Biochemist: One arginine, at the end of a helix, meets several antibody residues at once. What should I know about it and its surroundings? Here are the sequences.

Target, an actinomycete Mrr domain-containing type IV restriction endonuclease protein: MWAARYASAAWDLPLGDVGPDVVNDRASRAQHEIDVMALGAGGRRGDVHAPIAMLGEAKSTNDLRTTSVLARLERIRAVLLARGLDAGSALLVLFSRAGFTADLVTAAAERDEVRLVDLDVLYDAAR

Starting Fv, numbered sequentially along each chain: VH: QVQLKESGPGILQPSQTLSLTCSFSGFSLKSNSYGVSWIRQPSGKGLEWLAHITGDDVKDYNPSLKSRLKISKDTSNNQVFLKITSVDTADTATYYCVQGPDNYWGQGTSVTVSS VL: DIVLTQSPGSLAVSLGQRATISCRASESVYESDDNFLHWYQQKPGQPPKLLIYRASNRQSGIPDRFSGSGSRTDFTLTINPVEADDVATYYCQQTLDLPITFGAGTKLEIK

Co-folded model of the target and the binder:
């Protein structure tokens, strides 16, 4: 996911391996597709001790991102934490072309670990 | 130096509500995604997971007991609470609170439900 | 619920010998290149103590005579050599799926 690597460079957050993943959450009767799971610096897929640095939703849709997407990322982090994984410091990153609702923007402004990224701005800056 | 300590009523009667408190130090449930779980163990028997809560207030319950369980926290005082309503003798156990992901356990508190 | 079946329920092992404890899960506890099965030691009057996490990783401070192996549904805790301090009950636990569940325990004694 190139968007995740461009954003992390702007935040001085070095990343290891980045890719999609699936987390099965039978308690919620959900299979969570994660667009972006990024490991911390030097972390490689298969490294049992690598911390999780980022969980991201990068679906390009015409719909506005809402607090429900944030709640889903929070749920995924909680599931990973309950399994005993090092997910507690993960950034929760929402990517969108269609923008974000006002209540989501307010929630993100109050929390350093929640990041909202406009994909059109990010890709224009990268060119 | 992570420490957790459970407290509860010791003894109560059937139909009452069991209220448990986990008081901890050495970590915080503010923004850092630590979690606290409640696990119980009847005397001479195995372990049963009851519930957990995270710093982001995400909660999960054992579905076999979910209608009777309520977990909550007081982040500023470093406490987590568990309530179990309508207790009976099957709720007699030692109750532990456990910090995740680092796996620190309290010493446990004994609860006896007797009529 | 994922049911964990431990065997044997109890065993007696001479000092210096090998103890082997089995845990079988009713469903696979494997996801994303990891097995979410853990081993605990519990002595009377004490809380459980984590020995092995994610099938084969020793927790900090655990001697290397404790080892874990297995994958998906079949797991083994090995204690080799057994020492007097190892008299305890041992539990497996899975954390892949809620509710989190434990095996019924295996009591180790010295004969």
């Amino acid at each position: 996911m190139w968007a995740a690597r461009y954003a992390s460079a702007a935040w001085d957050l070095p990343l290891g391996d980045v890719g999609p993943d699936v987390v099965n959450d039978r308690a919620s009767r959900a299979q969570h597709e994660i667009d972006v799971m990024a490991l911390g610096a030097g972390g490689r897929r298969g490294d049992v001790h690598a911390p999780i640095a980022m969980l991201g939703e990068a679906k390009s849709t015409n719909d506005l991102r809402t607090t429900s997407v944030l709640a889903r990322l929070e749920r995924i982090r909680a599931v990973l934490l309950a399994r005993g994984l090092d997910a507690g410091s993960a950034l929760l990153v929402l990517f969108s072309r269609a923008g974000f609702t006002a209540d989501l923007v307010t929630a993100a402004a109050e929390r350093d670990e929640v990041r909202l990224v406009d994909l059109d701005v990010l890709y224009d800056a990268a060119r | 130096q992570v420490q957790l300590k459970e407290s509860g009523p010791g003894i109560l009667q059937p139909s009452q509500t069991l209220s448990l408190t986990c008081s901890f130090s050495g970590f915080s449930l503010k923004s850092n995604s630590y979690g606290v779980s409640w696990i119980r163990q009847p005397s001479g028997k195995g372990l049963e997971w009851l519930a957990h809560i995270t710093g982001d207030d995400v909660k999960d319950y054992n579905p076999s007991l979910k209608s009777r369980l309520k977990i909550s926290k007081d982040t500023s005082n470093n406490q987590v609470f568990l309530k179990i309503t309508s207790v009976d003798t099957a709720d007699t156990a030692t109750y532990y609170c456990v910090q995740g992901p680092d796996n620190y356990w309290g010493q446990g508190t004994s609860v006896t439900v007797s009529s | 619920d994922i049911v964990l079946t431990q065997s044997p329920g109890s065993l007696a092992v001479s000092l210096g010998q090998r103890a082997t404890i089995s845990c079988r899960a009713s469903e696979s506890v494997y996801e994303s290149d990891d097995n979410f099965l853990h081993w605990y030691q519990q002595k009377p009057g004490q809380p459980p103590k984590l020995l092995i996490y994610r099938a084969s990783n020793r927790q900090s401070g655990i001697p290397d005579r404790f080892s874990g192996s297995g994958s998906r549904t079949d797991f083994t805790l090995t204690i080799n050599p057994v020492e007097a301090d190892d008299v305890a009950t041992y539990y497996c636990q899975q954390t892949l799926d809620l509710p989190i569940t434990f095996g019924a325990g295996t009591k180790l004694e010295i004969k």

Structural biologist: Every structure and binding verdict here is computed, not measured. I'll label antibody residues VH or VL; the rest are the target's. Your arginine is R83, which forms a salt bridge with VL E31, packs against VL F36 and hydrogen-bonds to VL CDR3. Acidic residues in VH CDR2 meet R75, R77 and R111, while VH CDR3 rests on L81.

Biochemist: In round one, does VH G35P + VH D56F + VL E31D + VL L96D help or hurt?

Structural biologist: It hurts badly in the prediction, leaving no reliable pose. Phenylalanine cannot replace VH D56's salt bridges to R77 and R111, and VL E31D shortens the side chain reaching N24 and R83. Either could matter, as could the other swaps.

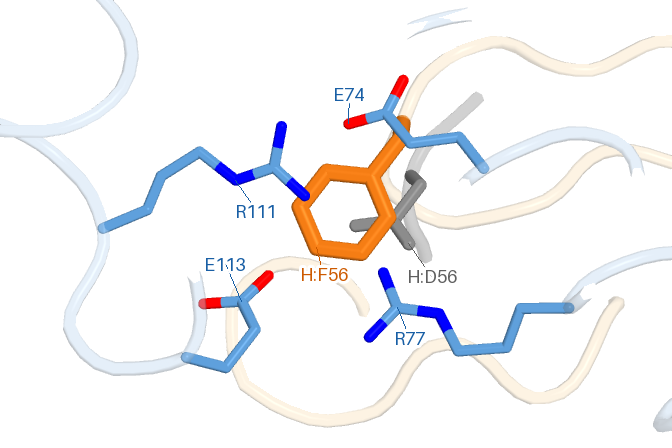
VH D56F near E74, R77, R111 and E113, with the old side chain gray, the new orange and target residues blue. The close-ups each come from a single predicted structure, whose polar contacts are dashed; some don't hold up in repeat predictions, and the text doesn't count them.

Biochemist: Is VH N32G + VH D56E better, worse or the same?

Structural biologist: Better, as modelled, so it becomes the working design. VH E56 keeps both salt bridges and adds packing on E74, despite their like charges. VH G32 grazes R77 and L81, where asparagine grazed G88. Neither swap can claim the gain alone.

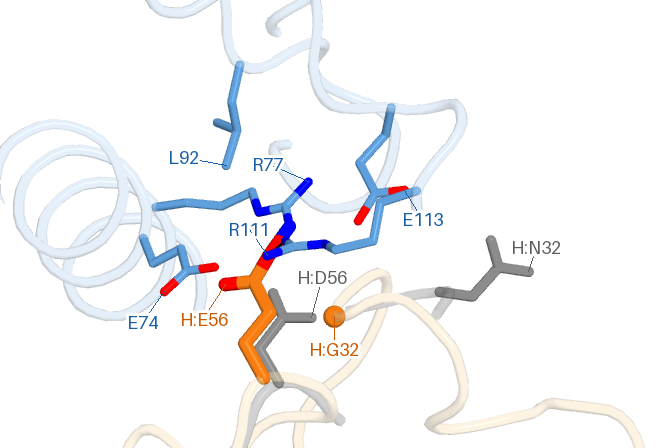
VH D56E and VH N32G near E74, R77 and R111.

Biochemist: True or false: VH D60E + VL D97K would outperform the working design.

Structural biologist: False; it is predicted to fall far short, without a dependable pose. VH D60 paired with R75, and VL D97 with R26. Lysine would probably repel R26, while the longer glutamate may fit R75 poorly.

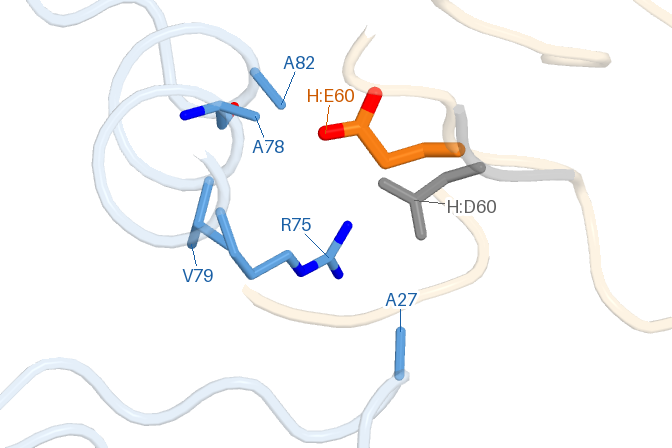
VH D60E near R75 and A78, overlaid on the earlier pose.

Biochemist: Up, down or flat for VH G32S + VH V58L + VH P101I + VL Y53M?

Structural biologist: Predicted binding goes sharply down, and the placement becomes uncertain. VH V58 sat against A78, VH P101 against L81, and VL Y53 hydrogen-bonded to H49. Methionine lacks that hydroxyl, and removing proline may loosen VH CDR3.

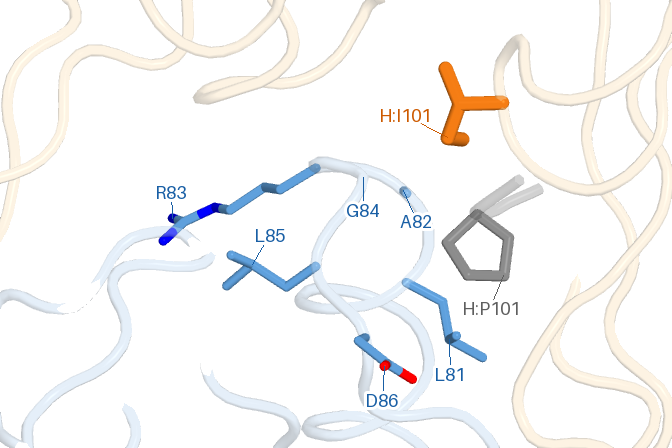
VH P101I near L81, G84 and L85, overlaid on the earlier pose.

Biochemist: How would VH S33V + VH P101G change the interaction?

Structural biologist: It is expected to weaken it greatly; no convincing complex emerges. Valine cannot make VH S33's hydrogen bond to the G88 backbone, and glycine removes the ring lying on L81.

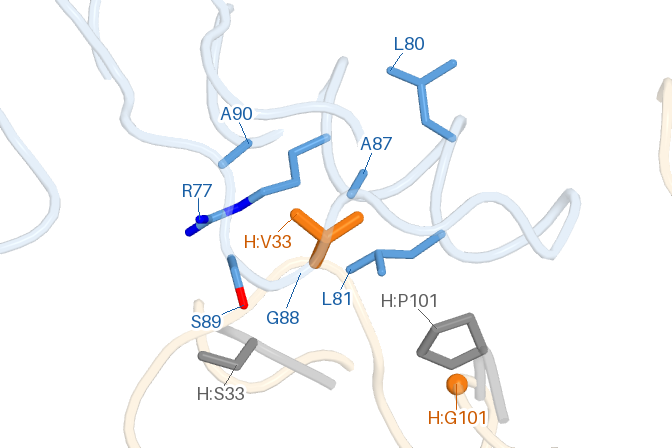
VH S33V and VH P101G near L81 and G88, overlaid on the earlier pose.

Biochemist: Does VH S33E + VH E56A + VL S32T + VL N57Y help or hurt?

Structural biologist: It hurts, by prediction, though a pose survives. VH A56 still touches E74 but loses both salt bridges. The side-chain hydrogen bonds to G88 and D21 also go, while VL Y57 packs on V48 as asparagine did. A new bond from VH G32's backbone to R77 apparently cannot compensate.

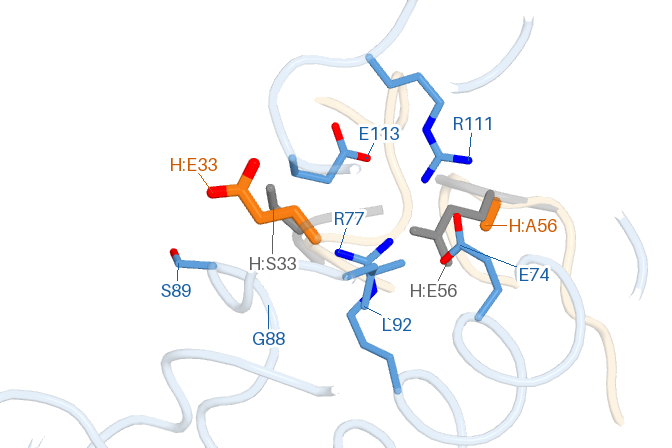
VH E56A and VH S33E near R77, G88 and R111.

Biochemist: Is VH E56F + VL E31D better, worse or the same?

Structural biologist: Far worse in the model, with no trustworthy pose. Both swaps recur from round one, placing an uncharged ring by R77 and R111 and a shorter acid by N24 and R83.

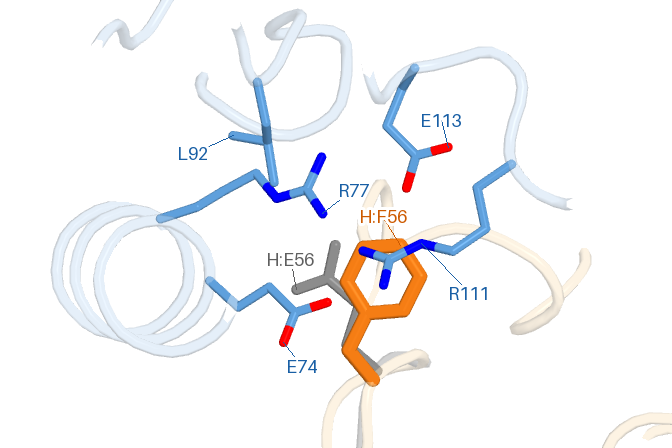
VH E56F near E74, R77 and R111.

Biochemist: True or false: VH V58I + VL E31D would beat the working design.

Structural biologist: False; the prediction is much poorer. VH I58 extends its packing from A78 to E74 and R75. VL D31 keeps the R83 salt bridge but loses both the hydrogen bond and packing with N24. Glutamate's extra carbon seems necessary to reach both partners, though isoleucine may share the blame.

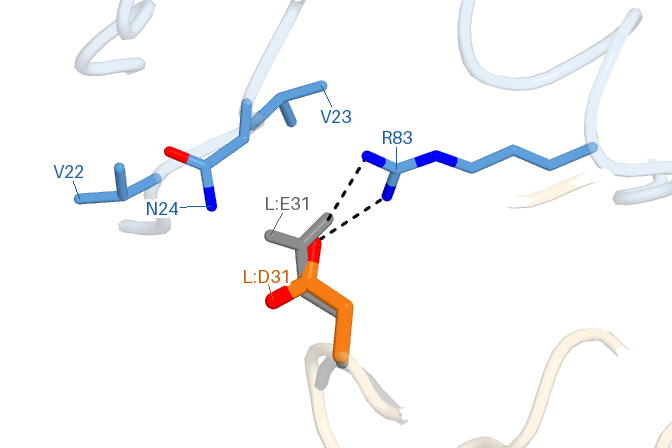
VL E31D near N24 and R83.

Biochemist: Up, down or flat for VH P101L + VL S32D?

Structural biologist: Steeply down, as computed, with no settled pose. VL S32 hydrogen-bonded to D21, so aspartate would set two acids together. Leucine could suit L81 chemically, but lacks proline's backbone constraint.

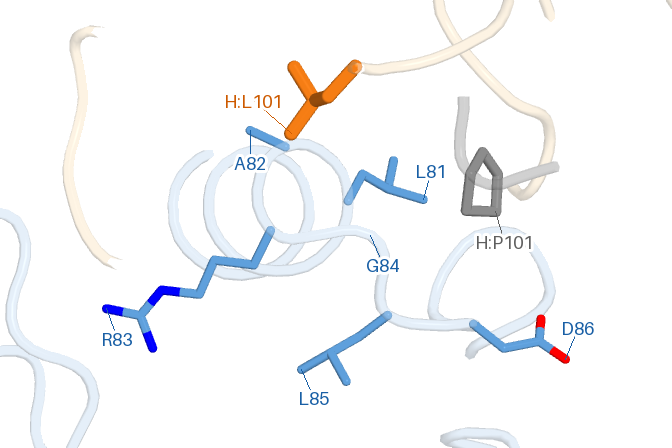
VH P101L near L81, G84 and L85, overlaid on the earlier pose.

Biochemist: How would VH S31Y + VH S33R + VH P101R + VL E31D change things?

Structural biologist: Predicted binding weakens severely, and no credible pose remains. Bulky arginines replace the compact residues against G88 and L81, on a surface already rich in arginine. VL E31D recurs too, so the cause is unresolved.

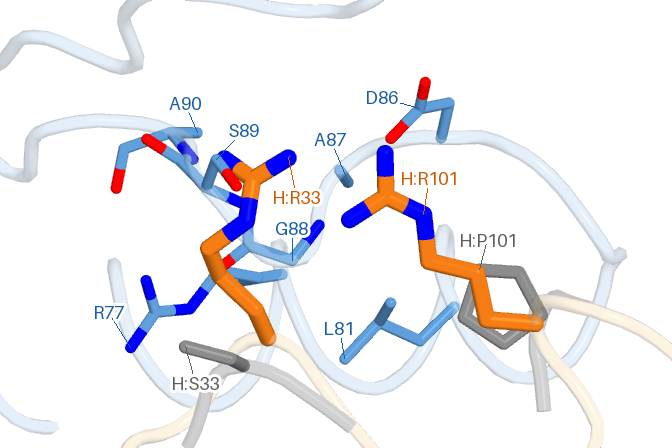
VH S33R and VH P101R near R77, L81 and G88, overlaid on the earlier pose.

Biochemist: Does VH E56R + VL R54W help or hurt?

Structural biologist: It is predicted to hurt greatly, leaving the placement unreliable. Despite nearby E74 and E113, VH R56 would probably be repelled by R77 and R111. Tryptophan may also disrupt VL R54's hydrogen bond to the V48 backbone and its packing on V48 and L85.

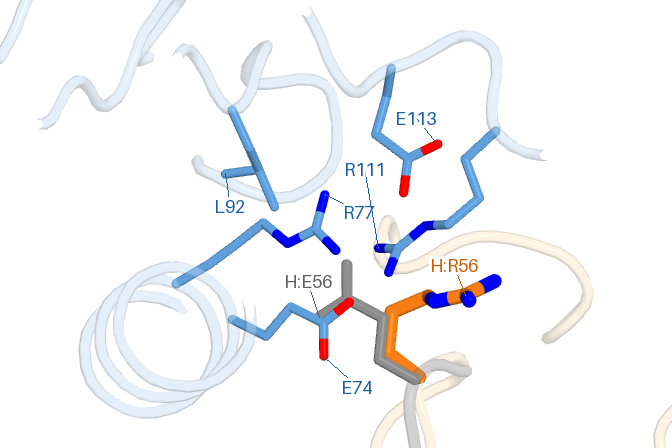
VH E56R near E74, R77, R111 and E113.

Biochemist: Is VH S31L + VL L96W better, worse or the same?

Structural biologist: Much worse, as modelled, without a clear pose. VH S31 only brushed E113, and VL L96 bonded to R83 through its backbone. Those contacts don't explain the drop, though crowding is possible.

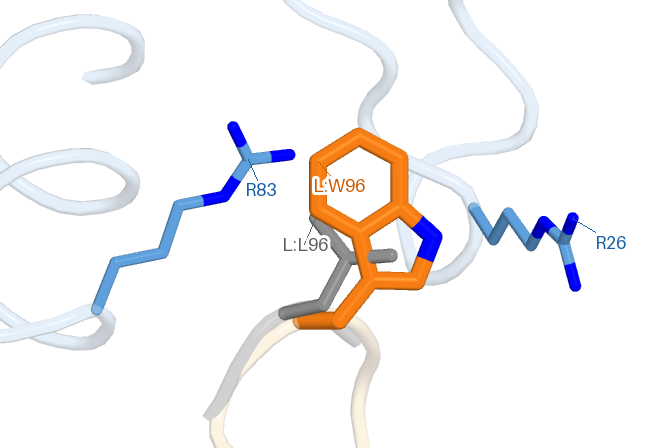
VL L96W near R26 and R83, overlaid on the earlier pose.

Biochemist: True or false: VH S31P + VH E56D + VH G100L + VL L96N would outperform the working design.

Structural biologist: True, by prediction, and all four carry forward. VH P31 now packs on R111, and VH L100 grazes L81 and A82, where glycine made no steady contact. VH D56 keeps both salt bridges, and VL N96 the backbone bond to R83.

VH CDR1 also seems to resettle. VH G32's backbone bonds to E113, VH S33 trades its earlier G88 contacts for a backbone-to-backbone bond, and VH Y34 packs on G88. The credit cannot be divided.

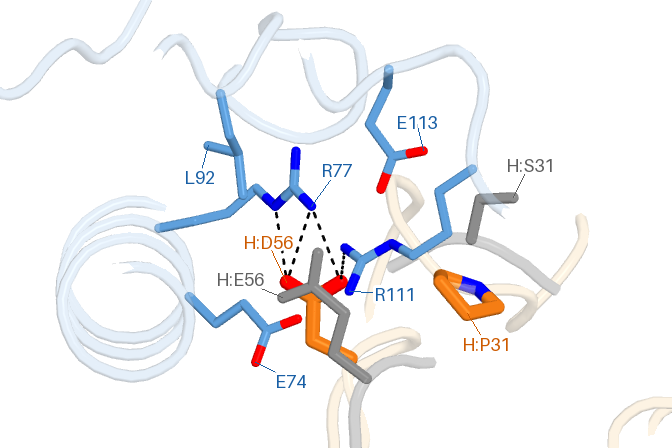
VH E56D and VH S31P near R77, R111 and E113.

Biochemist: Up, down or flat for VH D102N + VL D34N?

Structural biologist: Up, in the prediction, and both are kept. Neither aspartate touched the target steadily. VL N34 now brushes L85 and VH N102 stays clear, while VH L100 packs more fully on L81. Shedding two charges may favor this nonpolar patch, but the contacts explain little.

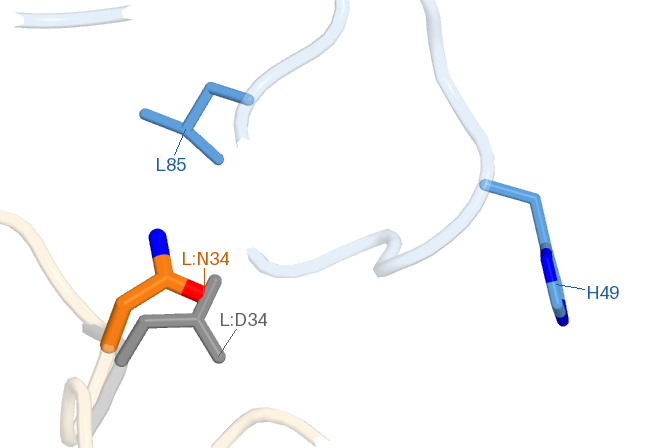
VL D34N near H49 and L85.

Biochemist: Which design comes out best overall?

Structural biologist: That one, carrying VH S31P + VH N32G + VH G100L + VH D102N + VL D34N + VL L96N. It is predicted to bind far better than the start, with a confidently modelled interface.

Final sequences: VH: QVQLKESGPGILQPSQTLSLTCSFSGFSLKPGSYGVSWIRQPSGKGLEWLAHITGDDVKDYNPSLKSRLKISKDTSNNQVFLKITSVDTADTATYYCVQLPNNYWGQGTSVTVSS VL: DIVLTQSPGSLAVSLGQRATISCRASESVYESDNNFLHWYQQKPGQPPKLLIYRASNRQSGIPDRFSGSGSRTDFTLTINPVEADDVATYYCQQTNDLPITFGAGTKLEIK

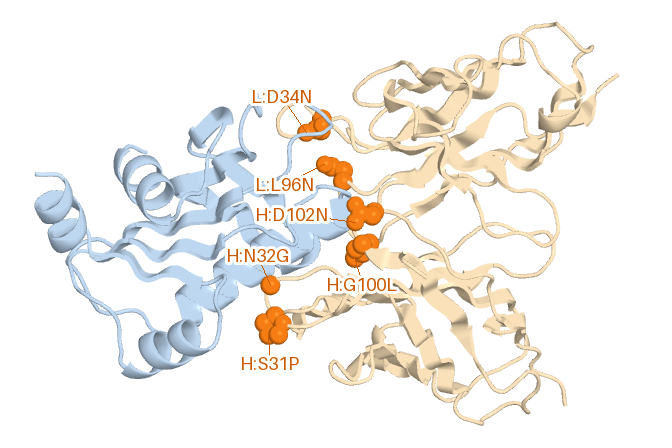
The final complex, with the target pale blue, the antibody pale orange and side chains changed from the start as orange spheres.

Biochemist: So what does this target want?

Structural biologist: The predictions favor acids facing its arginines: aspartate or glutamate at VH 56 for R77 and R111, VH D60 for R75, and VL E27 and VL D97 for R26. VL 31 appears to need glutamate to span N24 and R83.

Around L81 and L85, they favor nonpolar packing from VH L100, VH P101 and VL F36, with neutral amides at VH 102 and VL 34. The best design also has proline and glycine at VH 31 and 32, and keeps hydrogen bonds from VH S33 to G88, VL S32 to D21, VL Y53 to H49 and VL R54 to V48.

They argue against removing or reversing those acids' charges, shortening VL E31, replacing VH P101 or putting an acid beside D21. Every swap came in company, so each individual preference remains an inference.